The surface this nanobody covers on an Initiator Rep protein domain-containing protein from Campylobacterota includes an acidic loop with a phenylalanine in it, a patch of strands, and parts of nearby helices and loops. Every structure and outcome here is computed, not measured.

Target sequence: MISNEIKKQRLMSEPLSENALKLARGLYNTYITYDDFDMNIKFTTFFKLLNLHPCTDSIRDIRNLLEELNEPLAVKNFEFQGKTHQLKFIQFCNYEIGEETIQVRLSPEYLHAHDKYMLDTFLNS

Starting nanobody: QLQLVESGGGLVQAGGSMRLSCAASRNIIFISMGWHRQAPGKQRELVAKIILGKTRYADSVKGRFTISRDNTKNTVYLQMNSLKVEDTAVYYCAAYEFNENRDYWGQGTQVTVSS

This is the structural model for those sequences.
């Protein structure tokens, strides 16, 4: 039986750093429990997730990792809204750092990938 | 640009029901949609939110209010049952568009619950 050719989804940009990937996975797990794209997450949650000492240097490290997740990643053959996009630029989140919390808003592409079993392309490549 | 137009507000007796509507100017399937309210002298607060078919409610309205959407009409609804005087507020439709990192707000519709 000859199946239709399915173009494989693949990451074309540089992969996420190990700690950015760890953060992305942690944010997704938090989303599952929080049940909202738009999360206000305490600094202490980030410190525990990333095994960081609660200090100003650690807040800067978290900001740098969130910025890495905010930067667009180039993905080939990404399925979204019923179409396969030959090249699409994907962000994981937008964020805003507050006094004791960080507002994190996950992208619909990231959450859509989960619902369609495309998460492995983003997080395991 | 995303435009949001609320309708359905007005005066209702305590214990009554009311349905608010929010018409969006374009497709909302992957947009986070919700309702907020602001009572006189209070901060605006989240009432209900709907994201990819998942719903979230403020504790004060759980079991009484239901948010839903009709993607074919680009419309979000708030069904409000068992209304209380403390539900009196201006109700705002809200949307968040990720790519612009931008919140959009309607003009608001007054809901007044009389005892």
């Amino acid at each position: 039986m000859i199946s239709n050719e399915i173009k494989k989804q693949r990451l074309m940009s540089e992969p996420l750093s190990e700690n950015a990937l760890k953060l992305a996975r942690g944010l997704y797990n938090t989303y599952i429990t929080y049940d909202d794209f738009d999360m206000n997450i305490k600094f202490t949650t980030f410190f525990k997730l990333l095994n960081l000492h609660p200090c100003t240097d650690s807040i800067r490290d978290i900001r740098n990792l969130l910025e890495e997740l905010n930067e667009p990643l180039a993905v080939k053959n990404f399925e979204f809204q019923g179409k396969t996009h030959q090249l699409k630029f994907i962000q994981f989140c937008n964020y805003e750092i507050g006094e004791e919390t960080i507002q994190v808003r996950l992208s619909p592409e990231y959450l859509h990938a989960h619902d369609k079993y495309m998460l492995d392309t983003f997080l395991n490549s | 640009q995303l435009q949001l137009v609320e309708s359905g507000g007005g005066l209702v007796q305590a214990g009554g029901s009311m349905r608010l509507s929010c018409a969006a100017s374009r497709n909302i399937i992957f947009i986070s949609m919700g309702w907020h309210r602001q009572a006189p002298g209070k901060q605006r607060e989240l009432v209900a939110k709907i994201i990819l078919g998942k719903t979230r409610y403020a504790d004060s309205v759980k079991g009484r209010f239901t948010i839903s959407r009709d993607n074919t009409k680009n419309t979000v609804y708030l069904q409000m049952n068992s209304l209380k005087v403390e539900d009196t507020a201006v109700y705002y439709c809200a949307a968040y568009e990720f790519n612009e990192n931008r919140d959009y707000w309607g003009q608001g519709t007054q809901v007044t619950v009389s005892s």

Numbering is sequential along each chain and follows no antibody scheme. The binder's CDR2 faces the acidic loop around target D36 and F37, CDR3 lies over target N94 and R105, and CDR1 reaches target F80 and Q81. Each round mutates the template, meaning the best design so far, and is compared with it.

## Round 1: F98H

With F98H, the binder is predicted to hold the target less firmly. In CDR3, F98 rests against target Q91, C93, N94 and L106 to P108, and its backbone hydrogen-bonds to N94. The histidine variant cannot be placed reliably, so the smaller, more polar ring may fill that patch poorly in this background. The template stays.

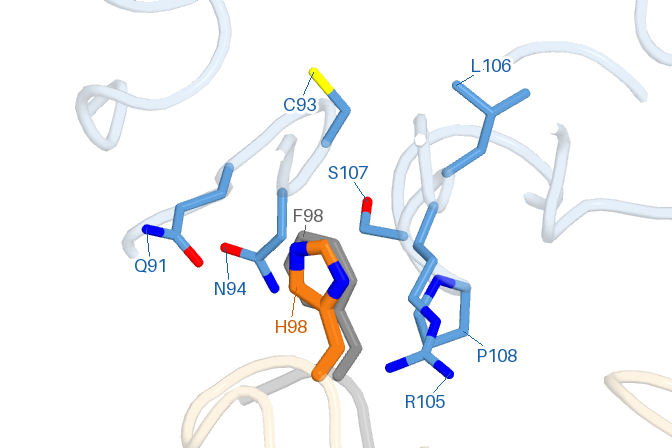
F98H, with the old side chain in gray, the new one in orange, and target residues including C93, N94 and P108 in blue. These views use one predicted model apiece and draw its polar contacts as dashes; the discussion ignores those that don't recur across predictions.

## Round 2: I51L

Incorporating I51L is expected to boost affinity, and this variant becomes the template. Both side chains sit against target F37 from CDR2, so the contact alone does not explain the gain. Leucine branches farther from the backbone and may simply fit the ring better.

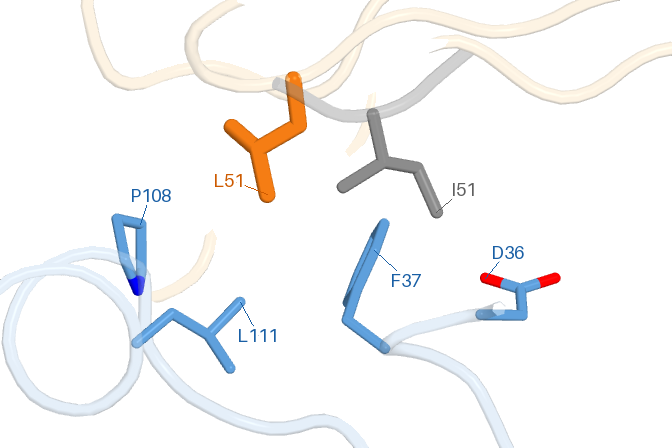
I51L beside target D36, F37, P108 and L111.

## Round 3: I29V/R56Q/Y96F

Computed binding strength for I29V/R56Q/Y96F is far lower than for the template, and no dependable complex emerges. In the template, CDR1's I29 touches target Q81, CDR2's R56 hydrogen-bonds to the target Y34 backbone and pairs with D36, and CDR3's Y96 hydrogen-bonds to target N94. Losing the arginine's charge or the tyrosine's hydroxyl could hurt, but the effects cannot be separated.

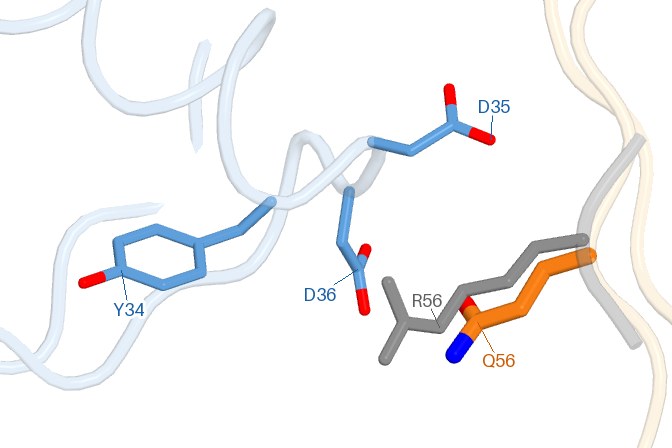
R56Q beside target Y34, D35 and D36.

## Round 4: I29N/F98N

With I29N/F98N, the modelled binder holds the target far less firmly. Small polar amides replace the hydrophobic groups lying against target Q81 and the patch around C93. Lost packing is a plausible cause, though the variant's position is too uncertain to confirm it.

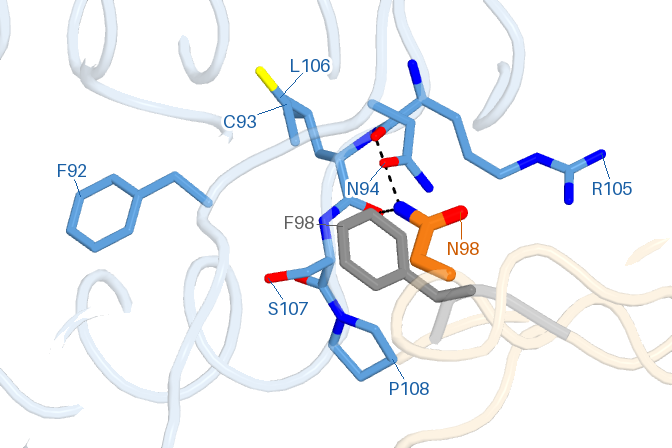
F98N among target C93, N94 and R105 to P108.

## Round 5: I29L/F98M

Incorporating I29L/F98M is predicted to reduce affinity sharply. The same two positions stay hydrophobic this time, yet no convincing binding mode appears. Shape may matter too, since a flexible methionine cannot offer target C93 and P108 a flat ring, but I29L could share the blame.

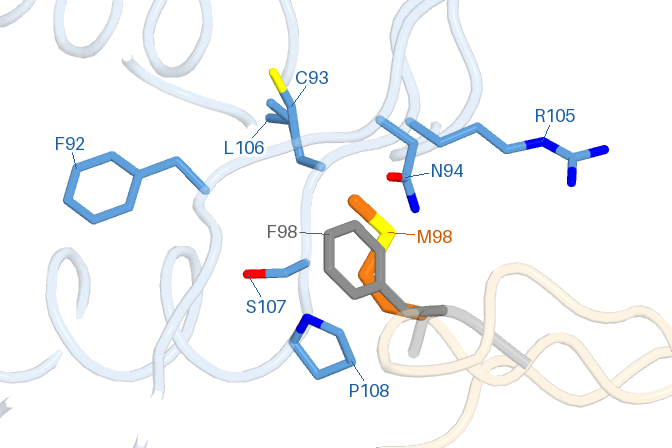
F98M among target F92 to N94 and R105 to P108.

## Round 6: Y96M/F98I/N99R

Predicted binding for Y96M/F98I/N99R falls far below the template's. CDR3 loses both the F98 ring and the Y96 ring, which meets target F37 and R105, while a bulky cation replaces an asparagine that only grazes target Q91. Without a trustworthy structure, the missing aromatics are just the likeliest suspects.

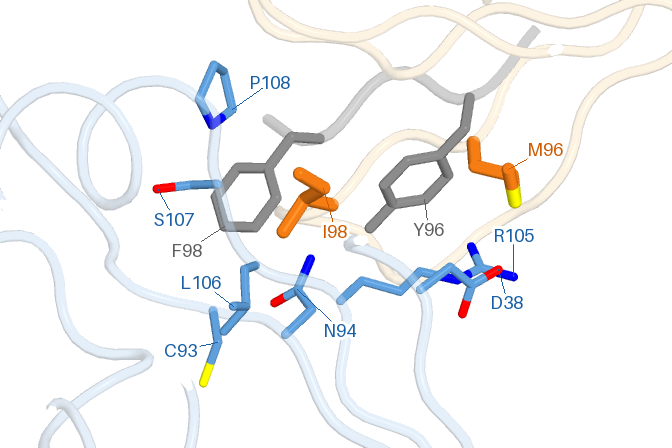
F98I and Y96M near target D38, N94, R105 and P108.

## Round 7: K49N/R56H/Y96E

With K49N/R56H/Y96E, the binder is expected to grip the target far more weakly. Binder K49 and R56 both form salt bridges with target D36, which asparagine and a mostly neutral histidine are unlikely to replace. Glutamate also removes the ring lying against target F37 and R105. Any of these losses could contribute, and the new contacts are unresolved.

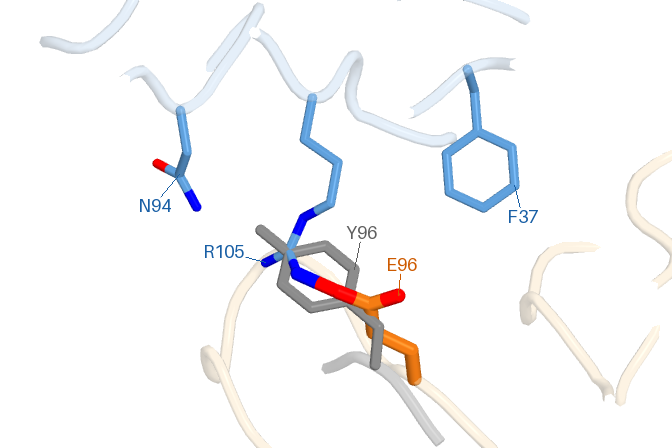
Y96E near target F37, N94 and R105.

## Round 8: F30G/R56K/F98H

Incorporating F30G/R56K/F98H is predicted to raise affinity, and all three mutations enter the template. In CDR1, G30 gives up most of the phenylalanine's contact with target F80 and Q81. K56 trades the arginine's partners, target Y34 and D36, for a salt bridge to D35 and a hydrogen bond to its backbone. H98 keeps most of the old packing and adds a hydrogen bond to target N94.

Elsewhere, binder K49 picks up target F37 and a salt bridge to D38, while binder S32 and Y96 leave F37. Since F98H alone was unfavorable in round 1, the gain may come from its companions or depend on the new background.

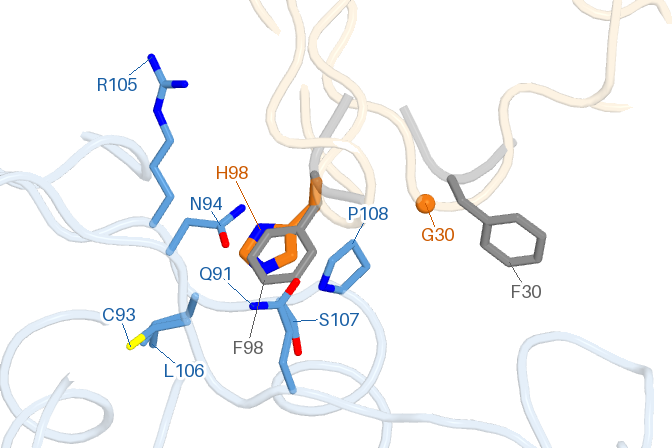
F98H and F30G, with target Q91, C93, N94 and R105 to P108.

## Round 9: G30K/L51N

Binding strength for G30K/L51N is computed to be far lower than for the template. Lysine adds bulk and charge where glycine only skims target F80, Q81 and P108, and asparagine replaces a hydrophobic partner of target F37. Either might explain why the variant finds no well-defined placement.

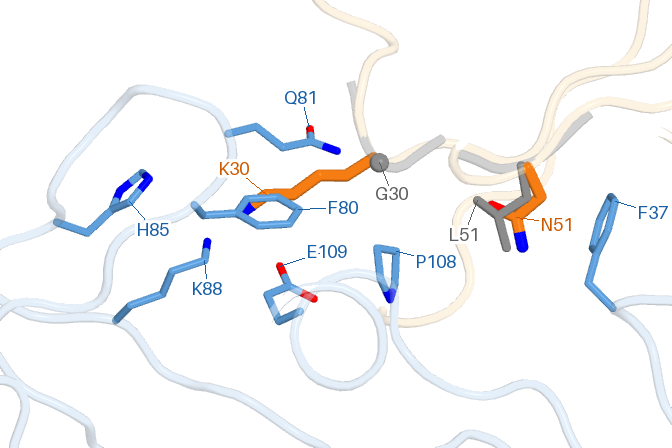
L51N and G30K laid onto the earlier design's pose, near target F37, F80, Q81 and P108.

## Round 10: L51I/Y96W/H98M

With L51I/Y96W/H98M, the predicted hold on the target is much weaker. This undoes the favorable leucine at target F37, enlarges the ring beside target R105, and removes the histidine that bonds to target N94. The resulting complex is too uncertain to show which matters most.

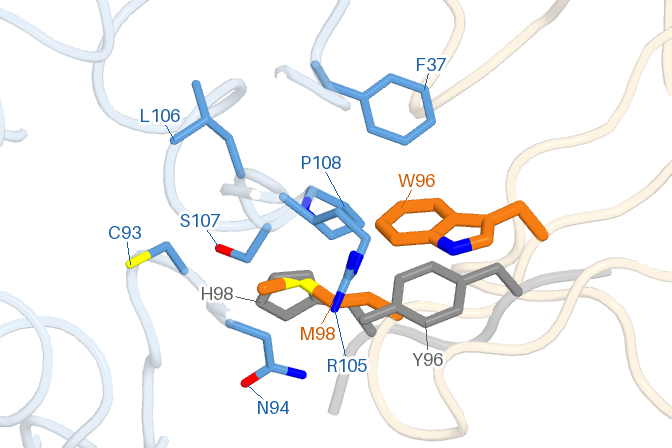
H98M and Y96W near target F37, N94, R105 and P108.

## Round 11: K49I

Incorporating K49I is expected to cut affinity heavily. Binder K49 bridges target D36 and D38 while lying against F37. Isoleucine offers hydrocarbon but no charge, and the variant has no reliable docked arrangement. This single mutation suggests that the acidic loop needs a long, positive side chain here.

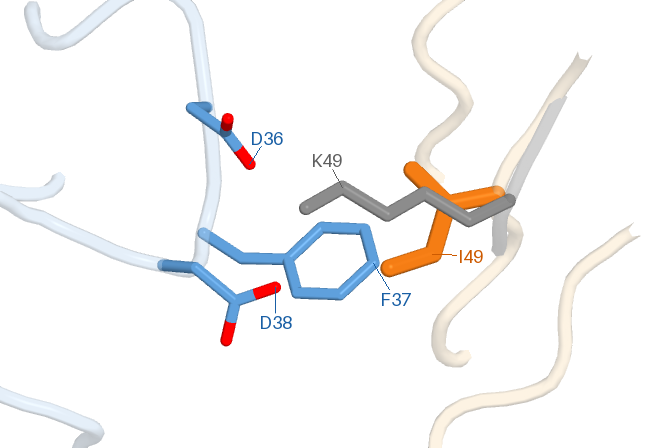
K49I laid onto the earlier design's pose, beside target D36, F37 and D38.

## Round 12: N99L/N101F

Modelled binding for N99L/N101F is far weaker than for the template. Both CDR3 residues actually touch more of the target than the asparagines did: L99 meets target Q91, C93 and S107, and F101 extends from target N94 to Y95, E96, Q103 and R105. However, the binder shifts, K49 loses target F37 and D38, and Y96 loses its hydrogen bond to target N94. The new contacts, including a salt bridge from K56 to target D36, apparently do not compensate.

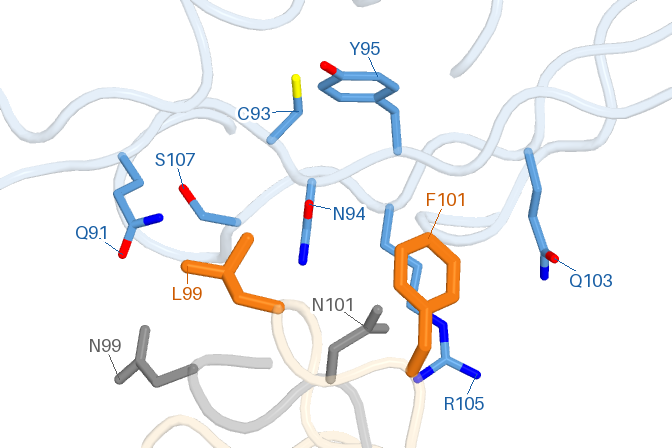
N101F and N99L near target Q91, N94, Y95 and R105, with the old binder laid onto the new pose.

## Round 13: H98F/N101K

With H98F/N101K, the binder is predicted to hold the target more firmly, making this the template. The restored F98 adds target R105 and L106 to the histidine's packing partners, while K101 only brushes target N94. Binder I29 gains a backbone hydrogen bond to target Q81, and S32 returns to target F37. Positions 96 and 98 lose their hydrogen bonds to N94, so packing may matter more here, although neither mutation is isolated.

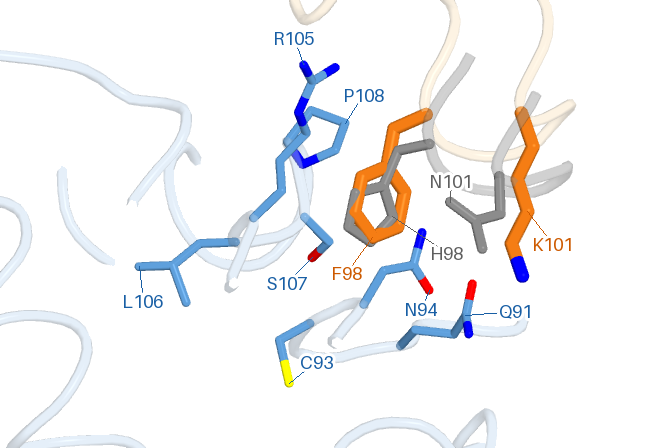
H98F and N101K near target C93, N94, R105 and L106.

## Round 14: Y96W

Incorporating Y96W is computed to reduce affinity. Tyrosine lies against target R105, whereas tryptophan hardly reaches it, suggesting that the larger ring fits poorly. Binder F98 regains its backbone hydrogen bond to target N94, but N99 loses one to target E109.

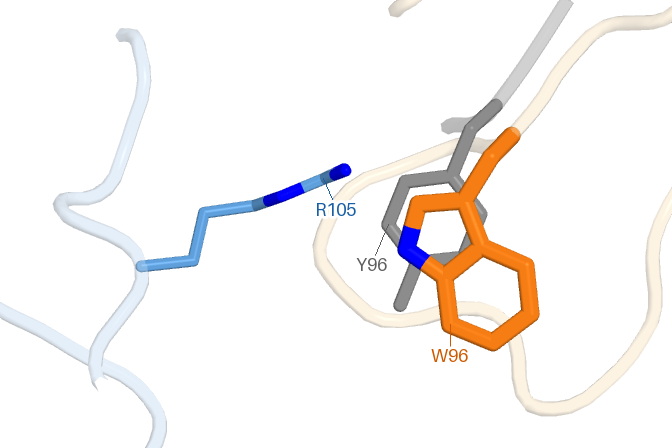
Y96W beside target R105.

## Round 15: K56G

Predicted binding strength for K56G is far below the template's. The lysine lies along target D35 and D36, engaging both the charge and the backbone of D35. Glycine makes no lasting contact, so losing this attachment to the acidic loop probably explains the drop.

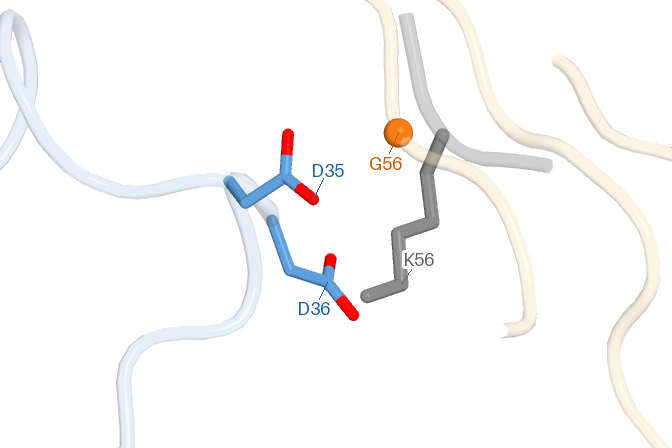
K56G beside target D35 and D36.

## Round 16: K49F/L51V

With K49F/L51V, the binder is expected to hold the target far less tightly. Phenylalanine cannot form the salt bridges to target D36 and D38, and valine has less reach toward target F37. No clear complex results, which echoes round 11, though L51V may add to the loss.

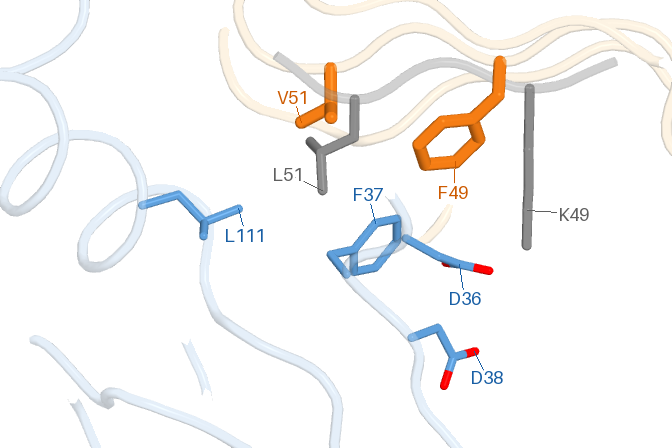
K49F and L51V near target D36, F37, D38 and L111.

## Round 17: F98I/N99Y/K101S

Incorporating F98I/N99Y/K101S is predicted to lower affinity greatly. It removes the ring covering target C93 and P108, replaces the asparagine bonded to target E109, and shortens a lysine with little contact. The new arrangement is uncertain, but every variant without a ring at binder position 98 fares similarly, always with other mutations alongside.

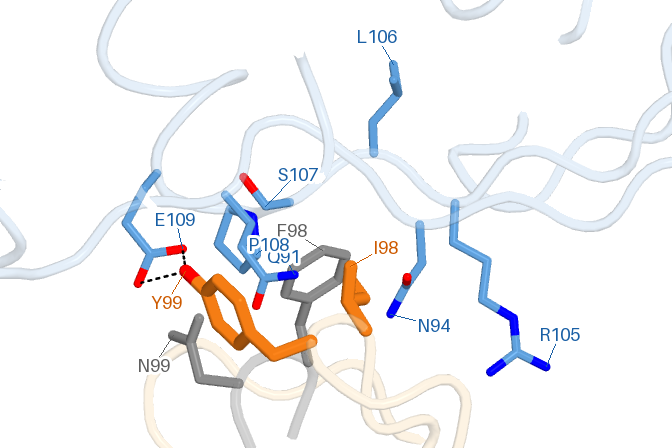
F98I and N99Y near target Q91, N94, P108 and E109.

## What this target wants

The best design overall comes from round 13. It carries F30G/I51L/R56K/N101K relative to the start, is predicted to bind far better, and has a confidently modelled interface.

Final nanobody: QLQLVESGGGLVQAGGSMRLSCAASRNIIGISMGWHRQAPGKQRELVAKILLGKTKYADSVKGRFTISRDNTKNTVYLQMNSLKVEDTAVYYCAAYEFNEKRDYWGQGTQVTVSS

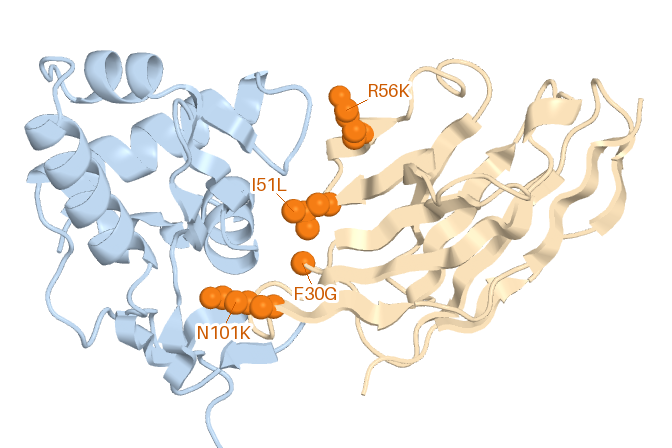
The final complex, with the target in pale blue, the binder in pale orange, and side chains that differ from the start as orange spheres.

In CDR2, the predictions favor positive charge facing the acidic loop: K49 for target D36 and D38, and K56 for target D35. They prefer leucine to isoleucine at binder position 51, against target F37. Binder L52 on target L111 and K54 on the target Y31 and Y34 backbones also belong to this interface, but neither is varied.

In CDR3, they favor tyrosine at 96 against target R105 and a flat ring at 98 over target C93, N94 and P108. Phenylalanine suits that spot, while histidine depends on context. Binder G30 and K101 arrive only with other mutations, so their individual value is unknown.

The predictions argue against removing the charge at binder 49 or 56, putting tryptophan at 96, or dropping the ring at 98. They also disfavor adding hydrophobic bulk at 99 and 101 together, where the extra contact comes with a shifted binder.